Student: This site on a C1q domain-containing protein from teleost fish poses a mixed chemical problem: its strands and loops expose charged groups, backbone and nonpolar patches side by side. How does a helical minibinder suit them all?

The target is: MDCNRETTDPKPTGDRDDGSDDVKPGRTIAFTAKLEICNSYPTHAGPLRFTNVLVNEGHGYRPETGVFTCPLPGFYHFTVHASTYGRAQFMINKNGQNVVSAYHNTLCDRKSQMASISSVIQLSESDKVWVQLWGSPRNDIFSSPDNDTVFLGFRLG

The starting binder is: HASEEAREEARRQRRQALRNFLRALRQNVEQFIASVAQEAQEADPEDLEEAKAKFLRGALQAAEFMLLDFLLDLRRIEERAEEEAEHHQ

Tutor: We can compare each mutant with the working design, meaning the best one so far. All the structures and binding effects here come from computation, not measurement.

Student: Take the binder's second helix. What does the swap D73M do?

Tutor: It ranks far worse. D73 forms salt bridges with the target's R62 and K128, whereas the mutant has no reliably predicted placement. Methionine is uncharged, so it probably leaves those positive groups short of a partner.

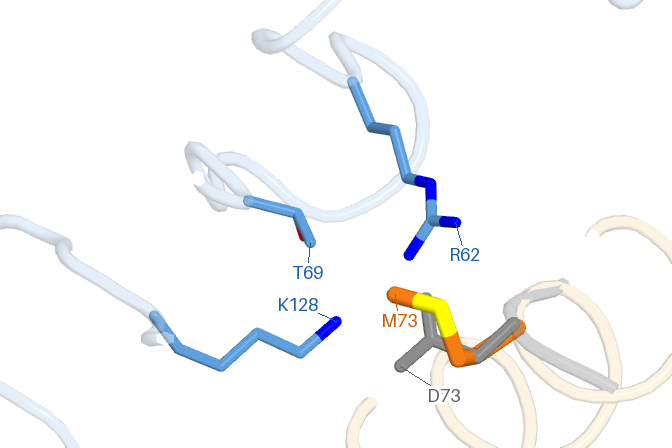
D73M, overlaid on the earlier pose, with the old side chain gray, the new one orange and target residues R62, T69 and K128 blue. In every panel, a dashed line is a polar contact in that particular model; the text goes by what most predictions agree on, which may be fewer bonds.

Student: And L72S together with E79W?

Tutor: Predicted binding is greatly reduced, and the binder's position becomes uncertain. L72 rests against target R62, while E79 has no lasting contact. Serine may be too small to cover the arginine, but the added tryptophan could also be responsible.

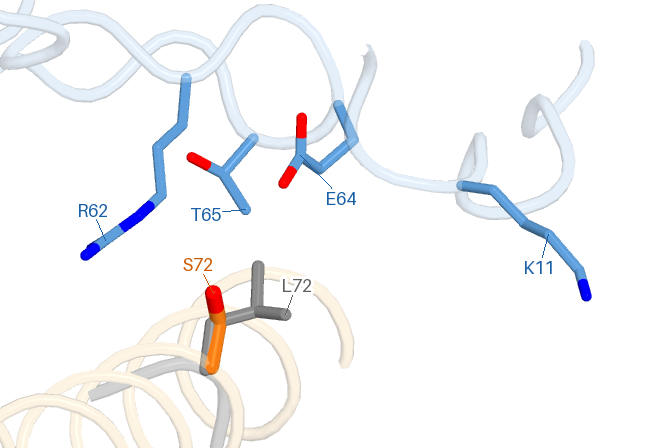
L72S beside target residues R62, E64 and T65.

Student: What about L72F alone?

Tutor: That is inferior by the score. Phenylalanine lies against target R62 just as leucine does, so the contacts don't explain the drop. A rigid ring may fit there less comfortably.

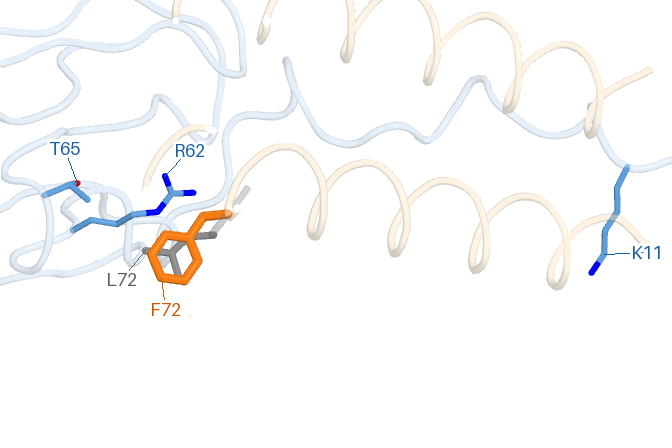
L72F with target residues K11, R62 and T65.

Student: How does F55W with D69Q fare?

Tutor: It ranks far worse, with no dependable model of the complex. F55 leans on target P137. D69 pairs with the charges of target R62 and K128, hydrogen-bonds to target R62 and T65, and touches target V67. Glutamine would forfeit the salt bridges, a likely cause, though the larger ring at 55 may contribute.

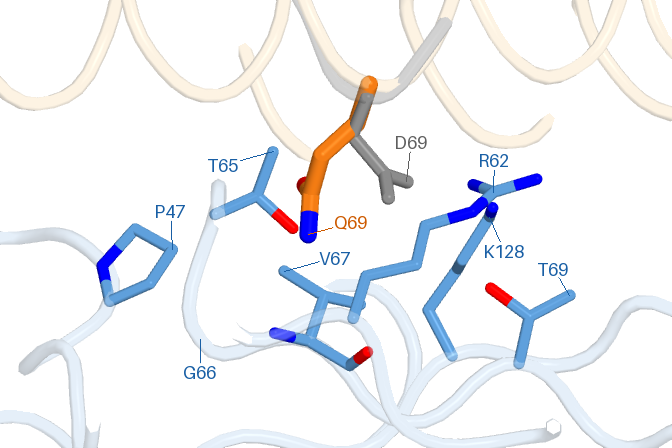
D69Q, overlaid on the earlier pose, among target residues R62, T65, V67 and K128.

Student: What happens with S35D and A62G?

Tutor: Predicted binding is greatly improved, and this becomes the working design. On the first helix, S35 has no steady partner, but D35 hydrogen-bonds to the backbone of target G135. On the second, A62 presses on target G46, while G62 only grazes that residue and its neighbor P47. The binder's A51 and K54 also gain contact with target P137, and its F55 with target S136. Losing a methyl group may let the helix settle against these loops, but neither swap can take the credit alone.

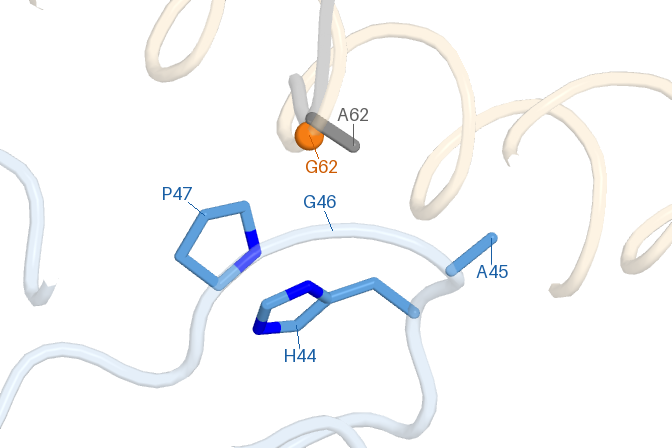
A62G beside the target loop of H44, A45, G46 and P47.

Student: With those two carried forward, what does R80K do?

Tutor: Predicted binding is essentially unchanged, so R80 stays. Arginine forms a salt bridge with target E125, which lysine hardly reaches. That suggests this particular bridge adds little.

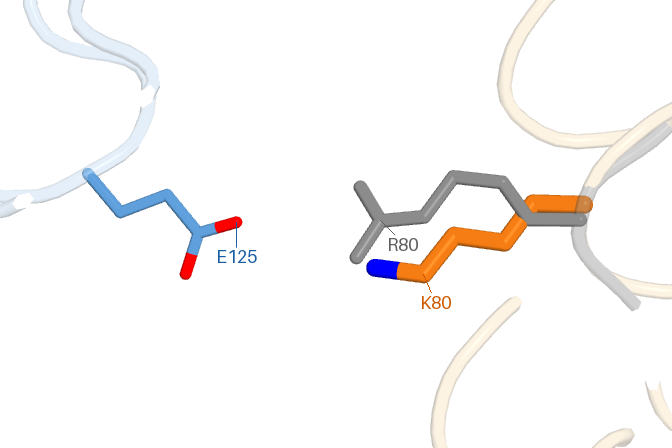
R80K and target residue E125.

Student: And F55H?

Tutor: It is far inferior by the score. Phenylalanine contacts target T43, S136 and P137. Histidine keeps only the latter two, and the binder's E39 and A51 lose touch with that proline. The smaller, more polar ring probably supports this patch less well.

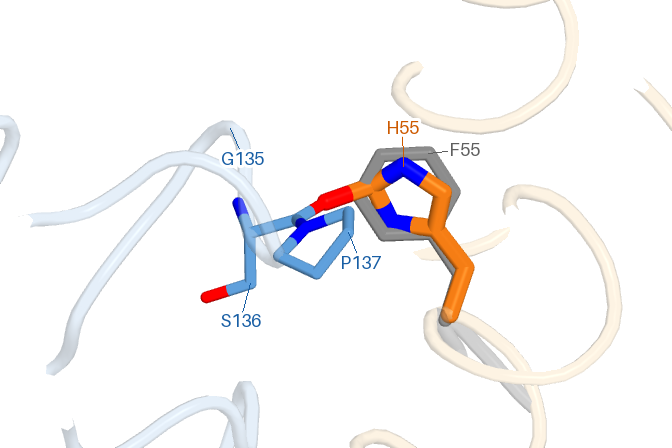
F55H near target G135, S136 and P137, with the old binder overlaid on the new pose.

Student: How about L68H?

Tutor: This mutant ranks worse. Both side chains sit against target E64 and T65, so the contacts offer no clear reason. Leucine may cover the nonpolar parts of those residues better.

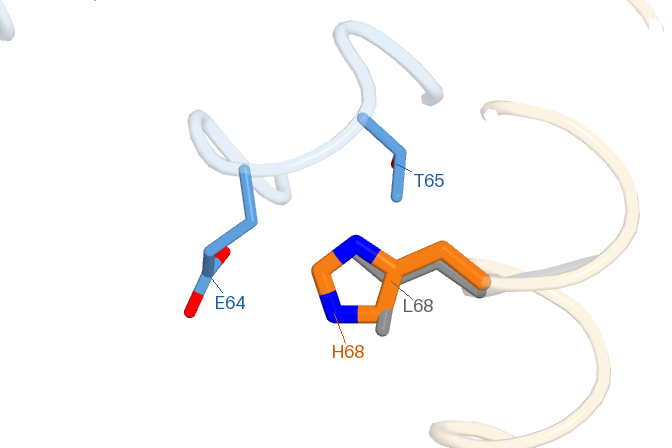
L68H with target residues E64 and T65.

Student: What comes of G62N?

Tutor: Predicted binding is sharply reduced. Glycine just brushes target G46 and P47, and with asparagine the binder cannot be placed with confidence. There seems to be little room here: alanine is accommodated in the starting design, but a larger polar group may crowd the loop.

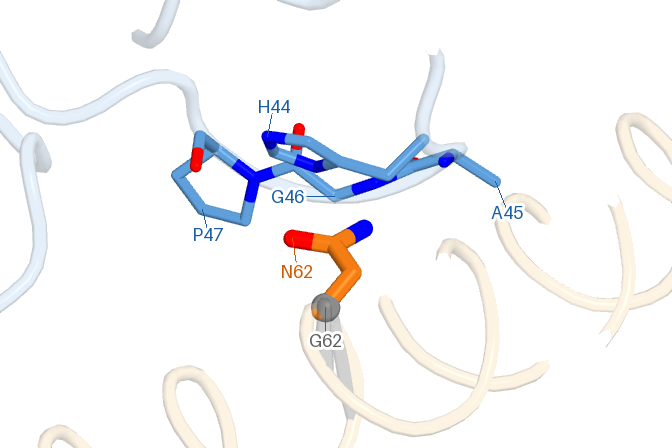
G62N, overlaid on the earlier pose, beside target residues H44 through P47.

Student: Where does D73W rank?

Tutor: Far worse, and no trustworthy arrangement emerges. Like methionine, tryptophan cannot replace the salt bridges to target R62 and K128. Two quite different neutral side chains give the same result, which points to a need for the aspartate's charge, its small size, or both.

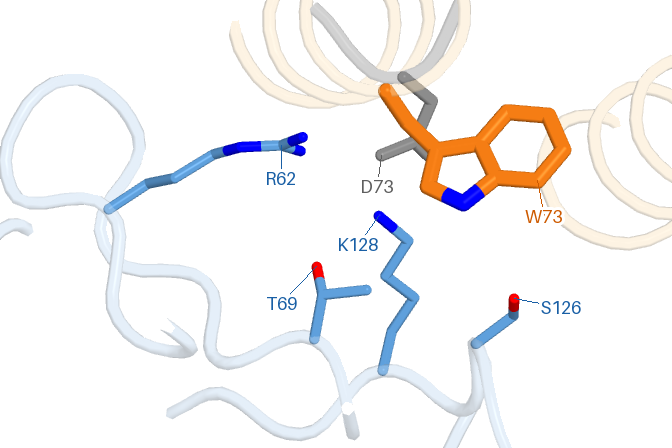
D73W, overlaid on the earlier pose, near target R62, S126 and K128.

Student: What is the effect of G58A?

Tutor: The mutant is far inferior by the score. G58 skims target T43, H44 and A45. Alanine packs against the latter two and adds a backbone hydrogen bond with target A45, yet the binder's E39 and A51 lose target P137. The methyl group may shift the helix, gaining local contacts at a cost elsewhere.

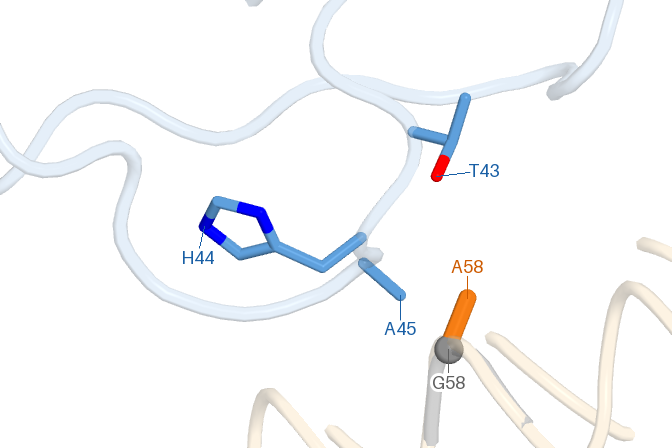
G58A near target T43, H44 and A45, with the old binder overlaid on the new pose.

Student: And K54S combined with A59E?

Tutor: That pair ranks worse. Serine keeps the lysine's contact with target P137 and adds a hydrogen bond to its backbone. A59 lightly touches target A45, while glutamate finds no steady partner. Farther away, binder N20 loses target K128, and binder R80 its bridge to target E125. The new bond apparently doesn't offset the costs, which could come from either swap.

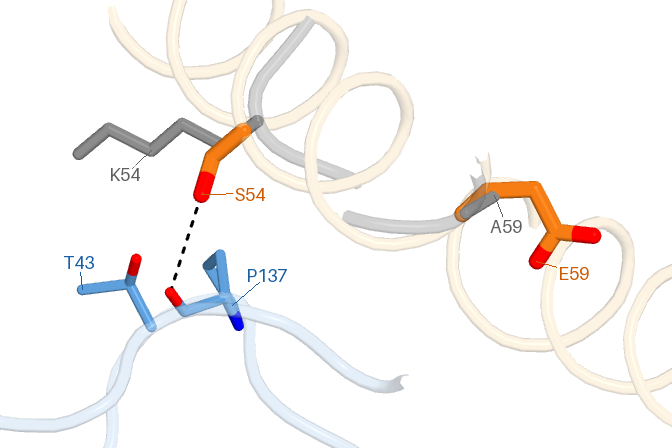
K54S and A59E with target T43 and P137, the old binder overlaid on the new pose.

Student: How does F65L compare?

Tutor: It is superior by the score, and joins S35D and A62G in the working design. Phenylalanine rests on target R49, whereas leucine reaches target P47 as well. Its branched shape plausibly fits better between the proline ring and the arginine's carbon chain.

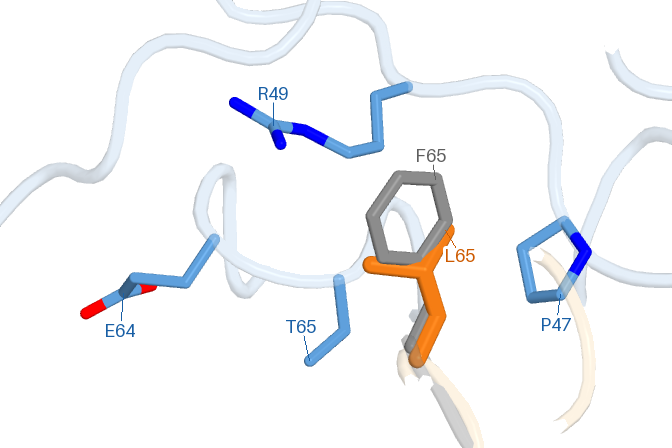
F65L near target P47 and R49, with the old binder overlaid on the new pose.

Student: From there, what about G58A with E83R?

Tutor: Predicted binding is reduced. Position 83 makes no stable contact with either side chain. A58 presses on target H44, which glycine only skims, and binder A51 again loses target P137. That echoes G58A alone and makes the methyl group the likelier cause.

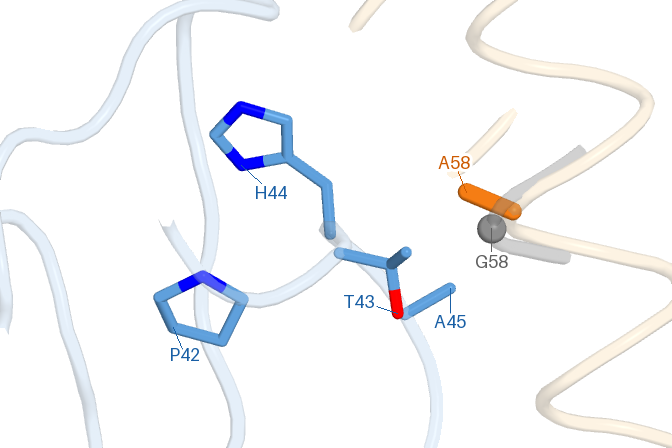
G58A beside target residues P42, T43, H44 and A45.

Student: What does N20Q do on the first helix?

Tutor: It ranks worse. Both amides hydrogen-bond to the backbone of target S126, but glutamine gives up the contact with target K128. Binder R23 also loses target N95, and binder Q27 its hydrogen bond to target Q132. The extra length may nudge this helix out of position.

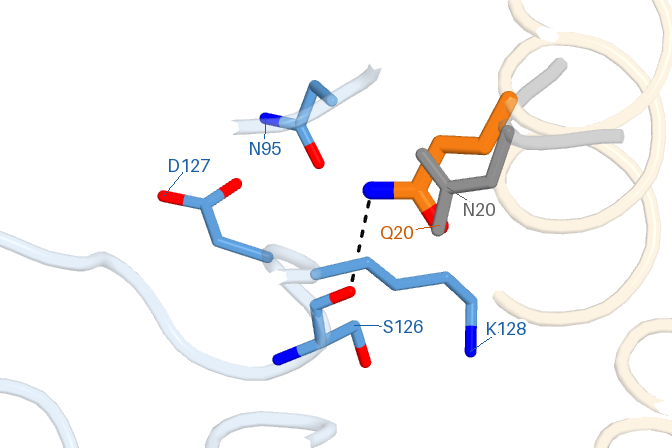
N20Q with target residues N95, S126 and K128.

Student: And N28V plus D69Y?

Tutor: They are far inferior by the score, leaving the binding geometry unresolved. N28 only brushes target A45 and G46, while D69 sits amid salt bridges and hydrogen bonds. A bulky, neutral tyrosine there is the stronger suspect, although valine cannot be cleared.

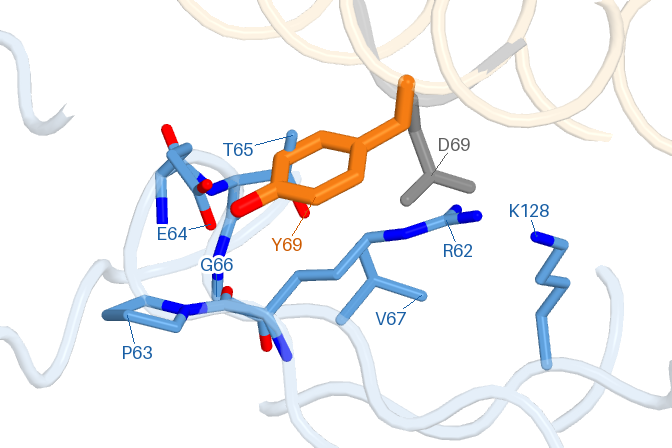
D69Y, overlaid on the earlier pose, among target R62, T65, V67 and K128.

Student: What about D69N with R75E?

Tutor: Predicted binding is greatly reduced, again without a convincing placement. R75 has no regular target contact. Asparagine resembles D69 in shape but lacks its charge for target R62 and K128. Every mutant that removes this charge fares badly, which suggests it matters, though each carries a second swap.

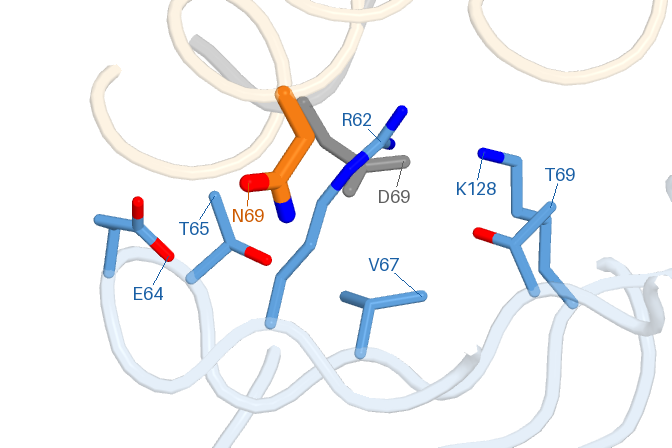
D69N, overlaid on the earlier pose, near target R62, T65 and K128.

Student: How does F55H fare alongside R75Q?

Tutor: It ranks worse. Neither residue at 75 holds a target contact. Histidine keeps the phenylalanine's contact with target P137 but loses target S136. The binder's R23 and A51 lose their packing, and its D35 no longer bonds to target G135. Given F55H alone, histidine is probably the main cause.

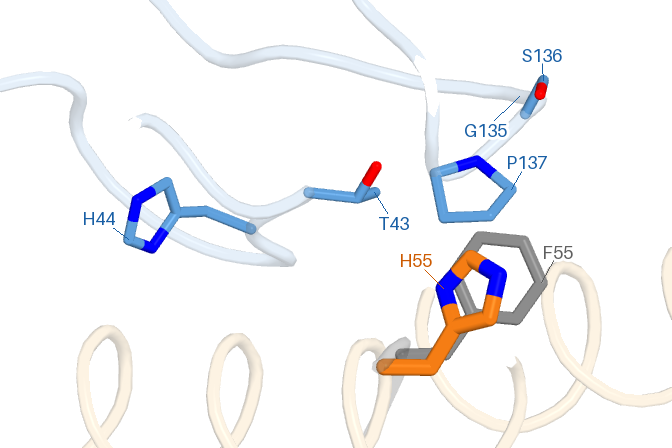
F55H with target residues T43, G135, S136 and P137.

Student: Which design is best overall?

Tutor: The one carrying S35D, A62G and F65L. It ranks far better than the start, and its interface is predicted with confidence.

Its sequence is: HASEEAREEARRQRRQALRNFLRALRQNVEQFIADVAQEAQEADPEDLEEAKAKFLRGALQGAELMLLDFLLDLRRIEERAEEEAEHHQ

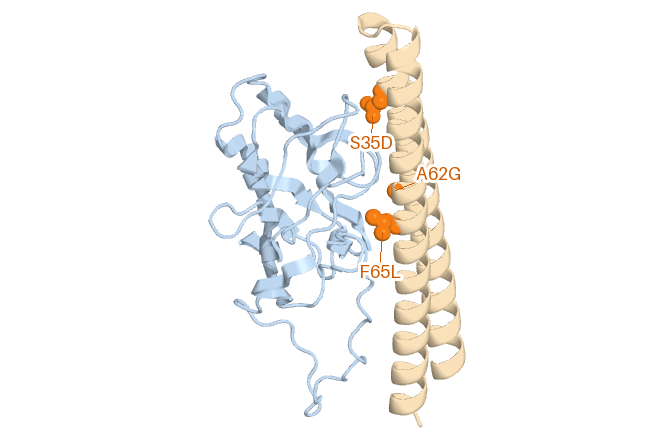
The final complex, with the target pale blue, the binder pale orange and the swaps S35D, A62G and F65L as orange spheres.

Student: So what does this target want from a binder?

Tutor: The predictions favor aspartates at 69 and 73, facing the target's R62 and K128. Nearby they favor leucines: at 65 against target P47 and R49, at 68 against target E64 and T65, and at 72 against target R62. Along the target loop from T43 to P47, they prefer glycine at binder position 58 and probably at 62.

The target loop from G135 to P137 suits phenylalanine at binder position 55 and offers a backbone hydrogen bond to aspartate at 35, though that swap's benefit is seen only together with A62G. At binder position 20, asparagine is preferred over glutamine, while 80 accepts arginine or lysine.

The predictions argue against neutralizing either central aspartate, putting histidine at 55 or 68, replacing the leucines with rings, or adding bulk at the glycines. They also counsel caution with any new contact that costs existing ones elsewhere.